# Editing a minibinder against a DUF6665 family protein

Our target is a DUF6665 family protein from Pelagibacterium.

Target sequence: MTLRDSLDLIKAVNPEGGQAVLEHEILAERASSLNAAEARVQKTMAALHAENGDRPTLLADAREAVWAYFVQRELVGFRRHQDVIAAFNIPREVLNGLGMVRR

Starting binder: SEFDIVKLQLQKIYFNKIDEFIDKGELKKPYVAFVYINKEANKVTLELKEVLESGEKVEVLEVEVDVSASKEEKIKRRKEIEEQVIEVLRQ

Structure prediction before any mutation:
Amino acid sequence: MTLRDSLDLIKAVNPEGGQAVLEHEILAERASSLNAAEARVQKTMAALHAENGDRPTLLADAREAVWAYFVQRELVGFRRHQDVIAAFNIPREVLNGLGMVRR
Amino acid sequence: SEFDIVKLQLQKIYFNKIDEFIDKGELKKPYVAFVYINKEANKVTLELKEVLESGEKVEVLEVEVDVSASKEEKIKRRKEIEEQVIEVLRQ
Repeated sequence: MTLRDSLDLIKAVNPEGGQAVLEHEILAERASSLNAAEARVQKTMAALHAENGDRPTLLADAREAVWAYFVQRELVGFRRHQDVIAAFNIPREVLNGLGMVRR
Repeated sequence: SEFDIVKLQLQKIYFNKIDEFIDKGELKKPYVAFVYINKEANKVTLELKEVLESGEKVEVLEVEVDVSASKEEKIKRRKEIEEQVIEVLRQ
């Protein structure tokens, strides 16, 4: 059964239910994207602290991951990031370079 | 997935309440929260810790949501967790 087939069936039985199913899928996608971005922050912090690789690359990857994570947090309504900075031990060096254009 | 949704819901409970306390000037202590998924146990856990002056993090609350519970039970559980978070933040 395809996604369209499922939505069509729901609308036939409960027209407003089709919108609720779509809204749930959007919420699920937002939640999954946020969780994936969080995981990438954890991974790049671990790599940076372990010095596993070229440091300018590790730092750039960490900055990109943290930037994307903050964007995802703001998209779902979070206004402040200080708690997650503390929770993931994000160093000031990473924070000082957020938003830099990556060459 | 439903796990990711429940994780986000718990994160919103904590961060919205922290923001409320900060906005009102009522936050007395620094906190951090960890929200994690245990798929084998079918649970999502919120772990709230106080950050001491030393930088040490000491657990002050640990609460769980059973992802397989009914929608009504999960709503009730989230309200209970919100009340527990509020009580911790008032300390």

Every structure and outcome we discuss is computed, and none has been confirmed by experiment.

## L8Y, D23A, Y31V and F34Y

We begin with L to Y at position 8, D to A at 23, Y to V at 31 and F to Y at 34. In the binder's first helix, L8 rests against target A31, V76 and F78, and D23 pairs with target R79 and R80. In its first strand, Y31 grazes target D83 and F34 covers target A87.

The combination is predicted to be severely damaging. No reliable complex emerges, though crowding at position 8 and lost charge pairing are plausible causes.

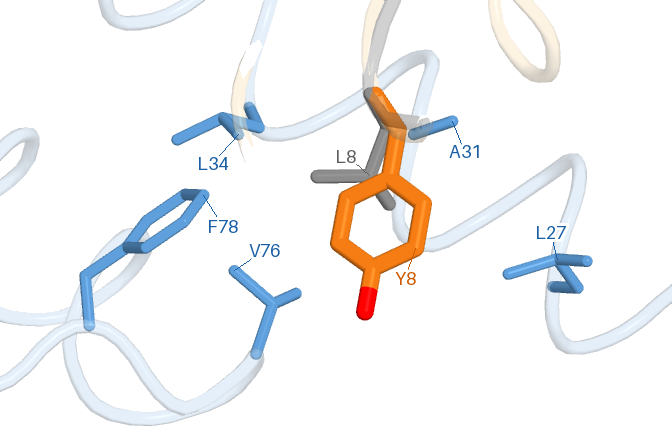
L to Y at position 8, overlaid on the earlier pose, with the old side chain gray, the new orange, and target residues including A31, V76 and F78 blue. Each close-up shows one of several predicted models, with close polar atoms joined by dashes; the text counts only contacts that most of the models share.

## I5E, L8F, Y31F and F34W

Next come I to E at position 5, L to F at 8, Y to F at 31 and F to W at 34. Binder I5, in the first helix, lies against target L27 and A28.

Predicted affinity falls sharply. Binder F8 adds target L34 and W34 reaches target F88, but E5 loses target L27, K12 loses its hydrogen bond to target V76, and V32 leaves target A86 and A87. Perhaps the larger rings displace their neighbours, while glutamate suits a hydrophobic patch poorly.

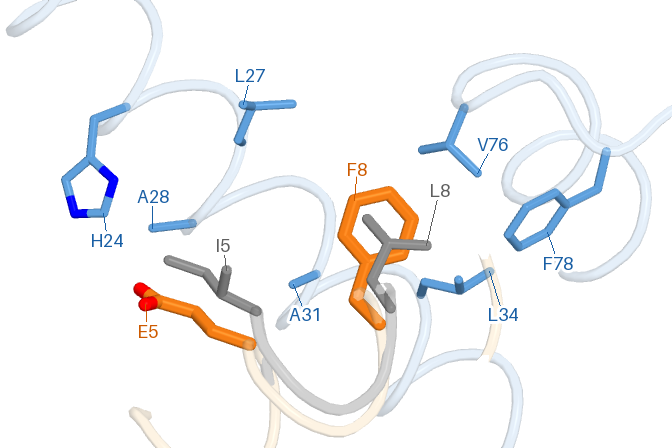
I to E at position 5 and L to F at 8, near target L27, A28, L34 and F78.

## E2Y and L8Q

Now take E to Y at position 2, where the binder just brushes target H24, with L to Q at 8, beside target F78.

We expect a much weaker binder, and its placement is uncertain. Glutamine may be too polar for these hydrophobic surroundings.

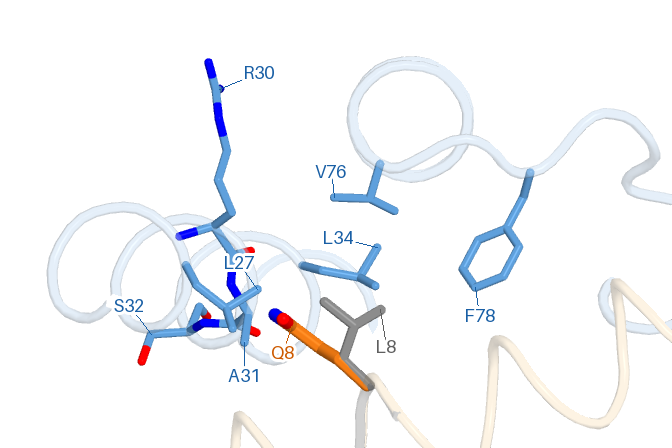
L to Q at position 8, overlaid on the earlier pose near target A31, V76 and F78.

## L8V and F15A

Here we have L to V at position 8 and F to A at 15. Binder F15, further along the helix, meets target R73, F78, D83 and V84.

The pair is predicted to be tolerated, and the parent sequence stays. Binder V8 touches target A31 and L34, while A15 keeps only target F78. Hydrogen bonds from binder S1 and D4 to target S32, and from K7 to target N35, disappear. Valine apparently preserves enough hydrophobic packing, and the ring at 15 looks dispensable.

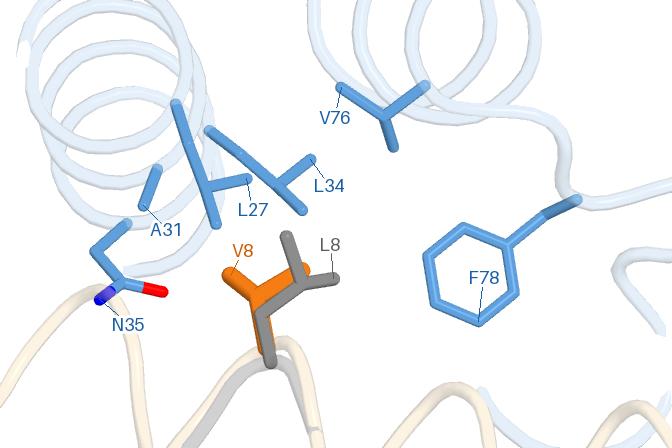
L to V at position 8, among target A31, L34, V76 and F78.

## E2D and L8A

This variant shortens the binder's side chains beside target H24 and F78: E to D at position 2 and L to A at 8.

Predicted affinity decreases steeply, with no dependable docking. Alanine may leave too much space unfilled where valine sufficed, although the accompanying edits differ.

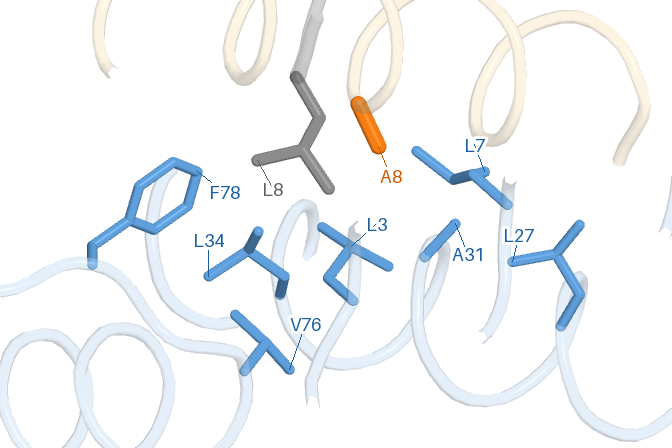
L to A at position 8, with target L27, A31, V76 and F78.

## E2A, F15I, I18V and K57E

Consider E to A at position 2, F to I at 15, I to V at 18 and K to E at 57. Binder E2 and F15 face target H24 and F78 respectively. I18 has no lasting target contact, and K57, in the third strand, skims target A86 and N89.

Together they are predicted to diminish binding greatly. The model cannot settle on an arrangement, so the cause remains open.

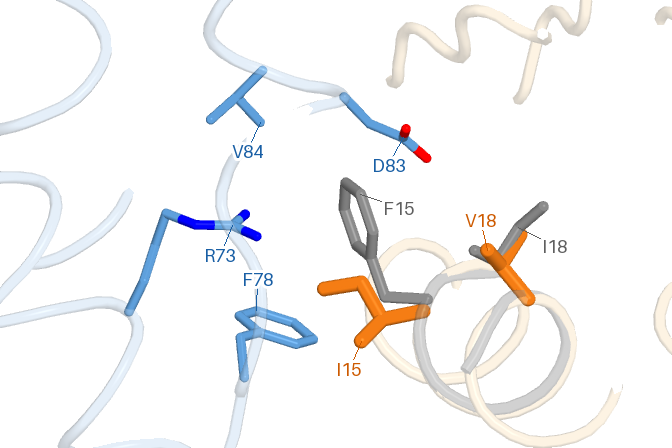
F to I at position 15 and I to V at 18, overlaid on the earlier pose near target R73, F78 and D83.

## K12Y, Y14N, D23S and I37N

We turn to K to Y at position 12, Y to N at 14, D to S at 23 and I to N at 37. Binder K12 hydrogen-bonds to the backbone of target V76 and leans on F78. Binder Y14 packs against and hydrogen-bonds to target D83, D23 pairs with the target arginines, and I37 grazes target N35.

Predicted affinity falls a long way, leaving no trustworthy structure. Giving up both a ring at 14 and a charge at 23 could contribute.

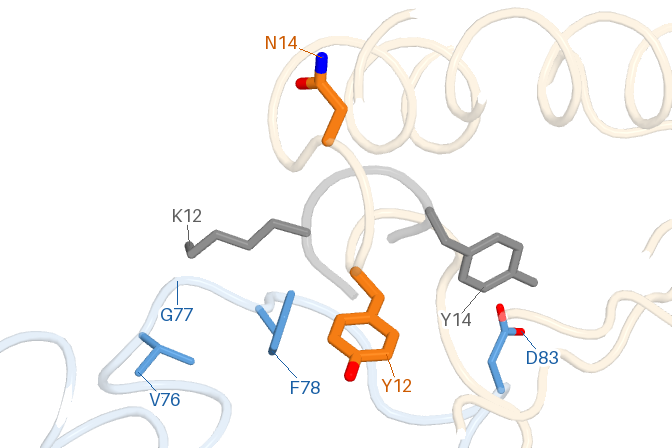
K to Y at position 12 and Y to N at 14, overlaid on the earlier pose near target V76, F78 and D83.

## D19S, I22Q, V32L and K57F

The edits here are D to S at position 19, I to Q at 22, V to L at 32 and K to F at 57. Binder D19 forms salt bridges with target R79 and R80, I22 lies along R80, and V32 covers target A86 and A87, near binder K57.

This is expected to be a far weaker binder. Its position is unresolved, but serine cannot replace aspartate's attraction to arginine, which may matter.

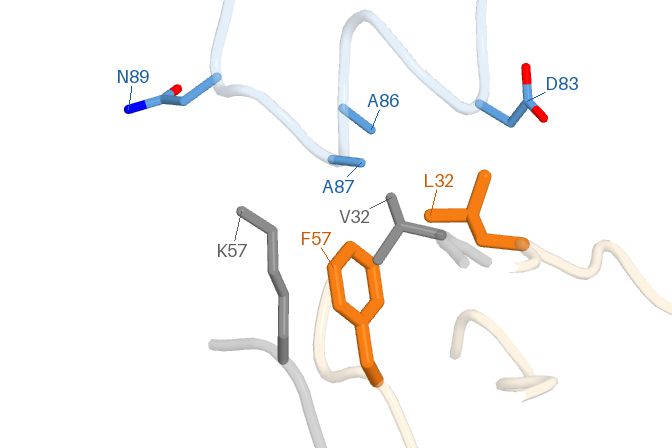
V to L at position 32 and K to F at 57, with target D83, A86, A87 and N89.

## D4S, D19T, I22V and D23N

Now we have D to S at position 4, D to T at 19, I to V at 22 and D to N at 23. Binder D4 packs against target A31 and S32 and hydrogen-bonds to S32 and N35. The others face the target's arginine loop.

The set is predicted to be heavily damaging, and gives no convincing complex. Removing acids at both ends of the helix probably loosens its hold.

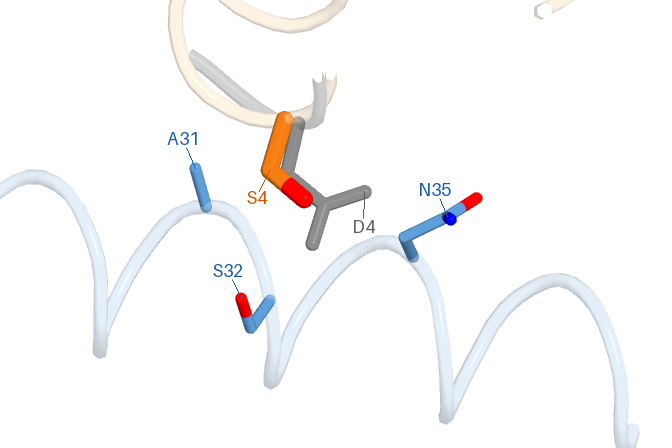
D to S at position 4, overlaid on the earlier pose beside target A31, S32 and N35.

## Q11I and Y14H

In mid-helix, we try Q to I at position 11 and Y to H at 14. Binder Q11 hydrogen-bonds to target E38 and touches F78, while Y14 engages target D83.

Predicted affinity decreases greatly. Binder I11 keeps target F78 but cannot hydrogen-bond to E38, and H14 bonds to target D83 without packing against it. Either loss could matter, and added contacts from binder K12 and D19 evidently do not compensate.

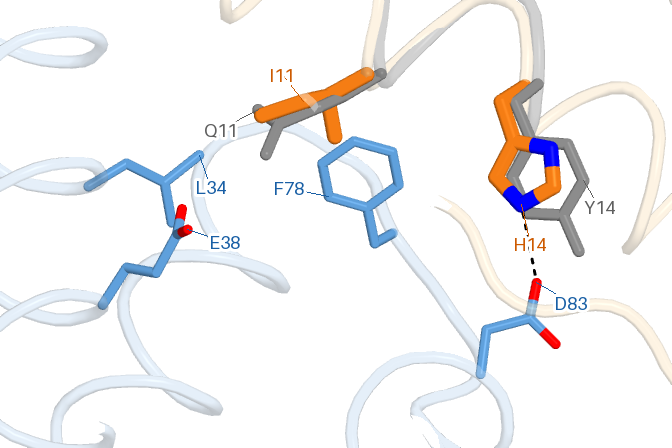
Q to I at position 11 and Y to H at 14, near target E38, F78 and D83.

## K12Y, Y14I, F15W and Y31R

This variant combines K to Y at position 12, Y to I at 14, F to W at 15 and Y to R at 31. The original residues line the target surface around V76, F78 and D83.

The edits are predicted to diminish binding. Binder Y12 keeps the backbone bond and reaches target L7 and I10, W15 retains the old contacts, and R31 still grazes target D83. But binder I14 loses D83, L8 leaves target V76, and the bonds to target S32 vanish. Position 14 may need a ring to reach its partner.

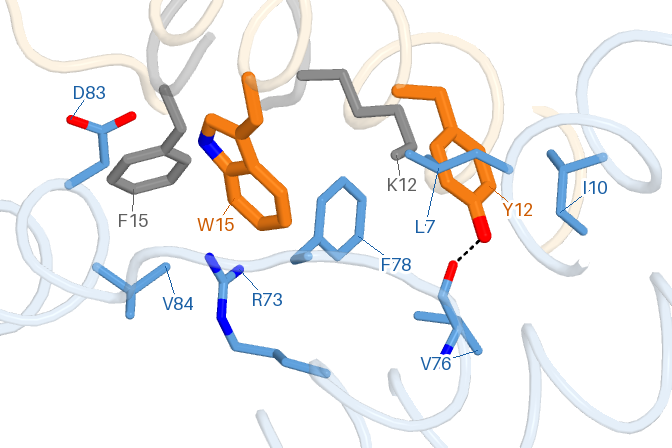
K to Y at position 12 and F to W at 15, among target L7, I10, V76 and F78.

## L8F and D19S

Next we pair L to F at position 8, against target A31, V76 and F78, with D to S at 19, opposite target R79 and R80.

A much weaker binder is expected, with no clear docking. Both edits have appeared in other large declines, so we cannot separate extra bulk from lost charge.

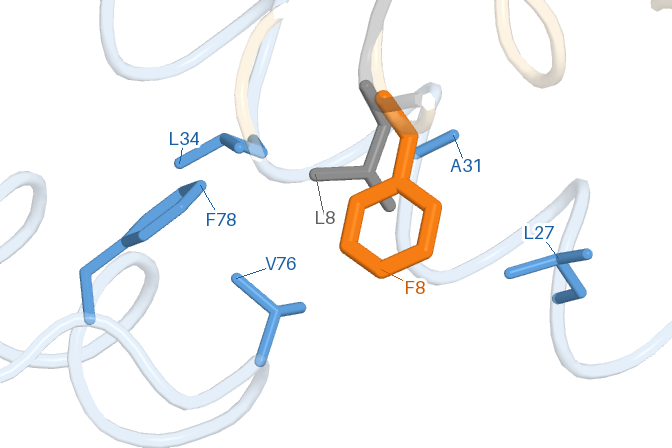
L to F at position 8, overlaid on the earlier pose near target A31, V76 and F78.

## D4Q and Q11F

Take D to Q at position 4 and Q to F at 11. Binder D4 hydrogen-bonds to target S32 and N35, and Q11 to target E38.

Predicted affinity falls steeply, and the complex is poorly defined. Like isoleucine, phenylalanine cannot bond to the target's glutamate, a possible shared explanation.

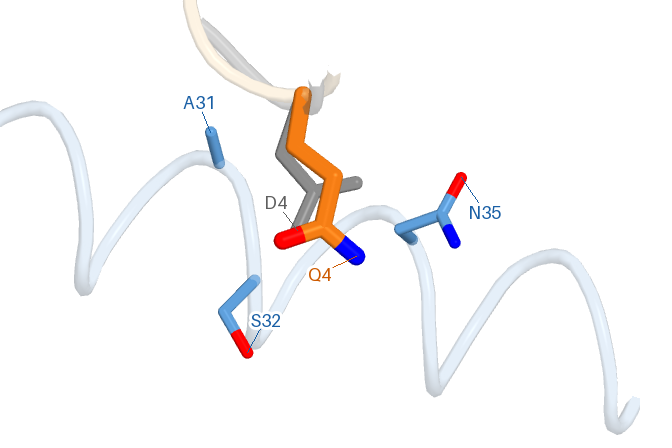
D to Q at position 4, with target A31, S32 and N35.

## Q9K and P30Q

Now come Q to K at position 9, in the binder's first helix, and P to Q at 30, in its first strand. Neither original residue consistently touches the target.

The pair is predicted to be advantageous, and this variant becomes the parent sequence. Binder K9 brushes target L27 and Q30 brushes target A86, while the bonds to target S32 and binder L8's contact with target V76 drop away. These contacts do not explain the gain. Replacing proline might relax the strand, but that is conjecture.

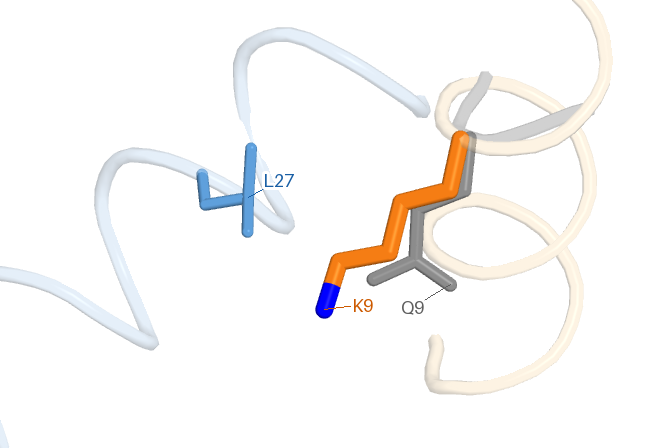
Q to K at position 9, beside target L27.

## I5L and D19E

On this parent sequence, we try I to L at position 5 and D to E at 19. Binder I5 here touches target H24, L27 and A28, and D19 pairs with target R79 and R80.

Predicted affinity decreases. Binder L5 loses target A28, and E19 touches target R80 without either salt bridge. Binder I22 also leaves R80 and D23 loses R79, although the bonds to target S32 return. Side-chain shape and length seem to matter even when charge is preserved.

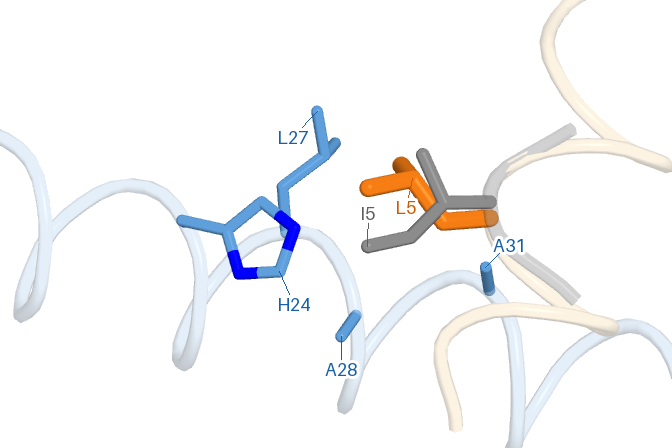
I to L at position 5, near target H24, L27 and A28.

## E2F, Y14F, F15S and K17A

Here the edits are E to F at position 2, Y to F at 14, F to S at 15 and K to A at 17. In the parent sequence, E2 hydrogen-bonds to target H24 and Y14 to target D83. Binder F15 touches target F78 and D83, and K17 has no regular partner.

This combination is predicted to boost binding, and we carry it all forward as the parent sequence. Binder F2 packs against target H24, F14 against D83 and S15 against F78, while A17 stays clear. Binder Q11 gains packing with target F78, and K57 hydrogen-bonds to target N89 and the A86 backbone. A smaller residue at 15 may let the binder settle closer, though no edit can be credited alone.

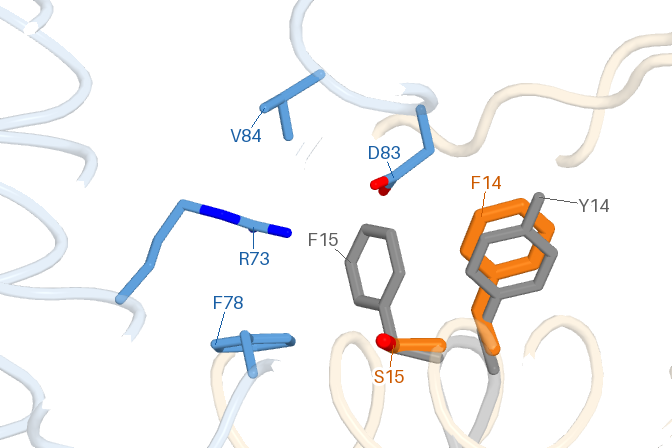
Y to F at position 14 and F to S at 15, near target R73, F78 and D83.

## F2H and F34W

We follow with F to H at position 2 and F to W at 34, where the binder's rings meet target H24 and A87 respectively.

The variant is expected to be a weaker binder. Binder H2 loses steady contact, while W34 again adds target F88. Lost packing at position 2 may be responsible, or tryptophan may fit poorly despite its reach.

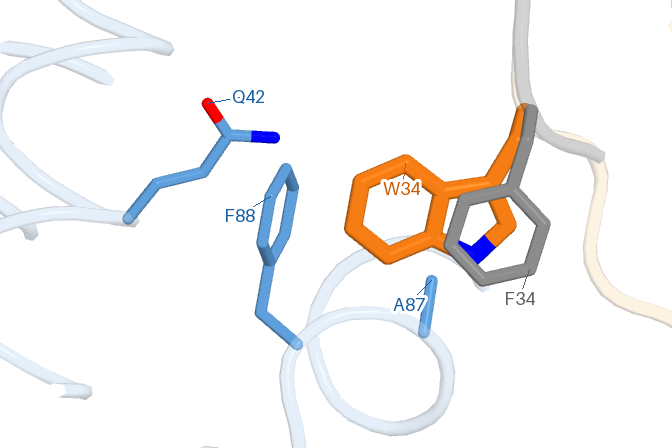
F to W at position 34, near target Q42, A87 and F88.

## F14Y, S15Q, A17K and Q30P

Now consider F to Y at position 14, S to Q at 15, A to K at 17 and Q to P at 30. Binder F14 meets target D83, S15 meets F78, A17 makes no lasting contact, and Q30 grazes target A86.

These edits are predicted to be damaging. Binder Y14 regains its hydrogen bond and Q15 keeps target F78, but P30 loses target A86 and D19 stops packing against target R79. The restored bond is evidently not enough, perhaps because of bulk at 15 or proline's return.

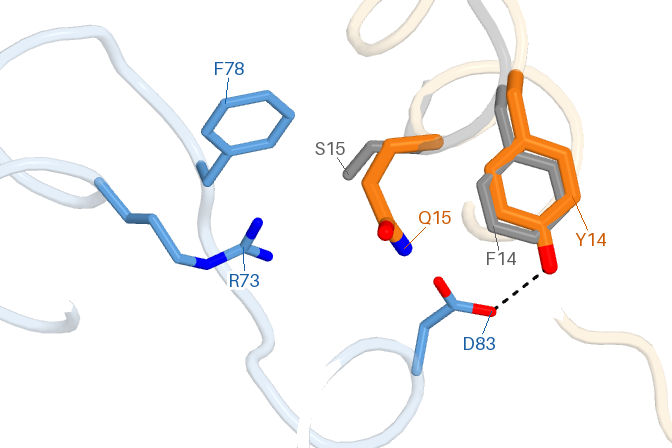
F to Y at position 14 and S to Q at 15, near target R73, F78 and D83.

## L8N and D19L

This variant has L to N at position 8 and D to L at 19. Binder L8 now rests against target A31 and F78, while D19 touches target R79 and forms a salt bridge with R80.

Predicted affinity falls drastically, without a credible complex. Both sites probably receive unsuitable chemistry: an amide on a hydrophobic patch, and a hydrocarbon beside positive charges.

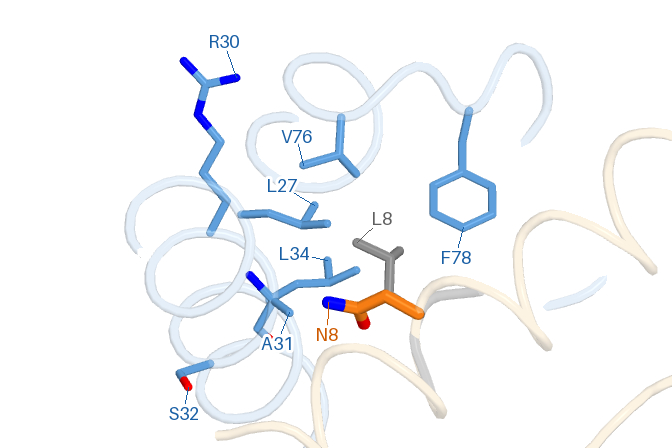
L to N at position 8, overlaid on the earlier pose near target A31, V76 and F78.

## What this target wants

The best design carries Q to K at position 9, P to Q at 30, E to F at 2, Y to F at 14, F to S at 15 and K to A at 17. Its modelled interface is confident, and it is expected to be a much stronger binder than the start.

Final binder: SFFDIVKLKLQKIFSNAIDEFIDKGELKKQYVAFVYINKEANKVTLELKEVLESGEKVEVLEVEVDVSASKEEKIKRRKEIEEQVIEVLRQ

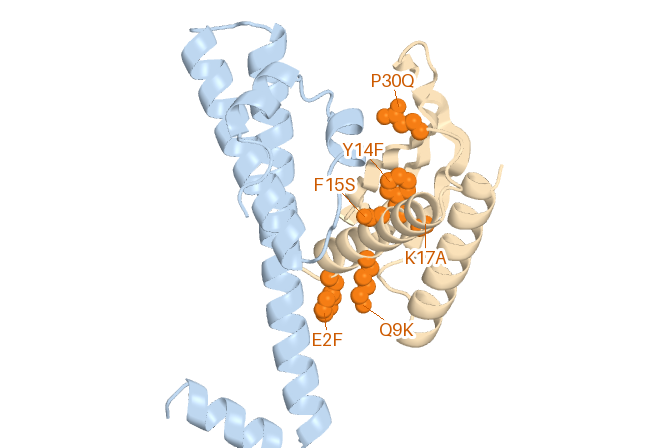
The final complex, with the target pale blue, the binder pale orange, and side chains that differ from the start as orange spheres.

Since edits always came in groups, our lessons are inferences. The binder's first helix carries most of the interface. The predictions favor phenylalanine at position 2 against target H24, isoleucine at 5 against L27 and A28, and a medium aliphatic residue, leucine or perhaps valine, at 8 near A31 and F78. They favor phenylalanine at 14 against target D83, with a small neighbour at 15.

Around that packing, the predictions favor keeping polar partners: binder D4 and K7 for target N35, K7 and Q11 for target E38, and K12 for the target's V76 backbone. Short acids at 19 and 23, alongside I22, suit the target's R79 and R80 loop. From the binder's strands, V32 and F34 cover target A87, while K57 bonds to target A86 and N89.

The predictions argue against aromatic, polar or tiny residues at 8, hydrophobic ones at 11, tryptophan at 34, and removing or lengthening the acid at 19. They favor matching each site's size and chemistry over simply reaching more of the target.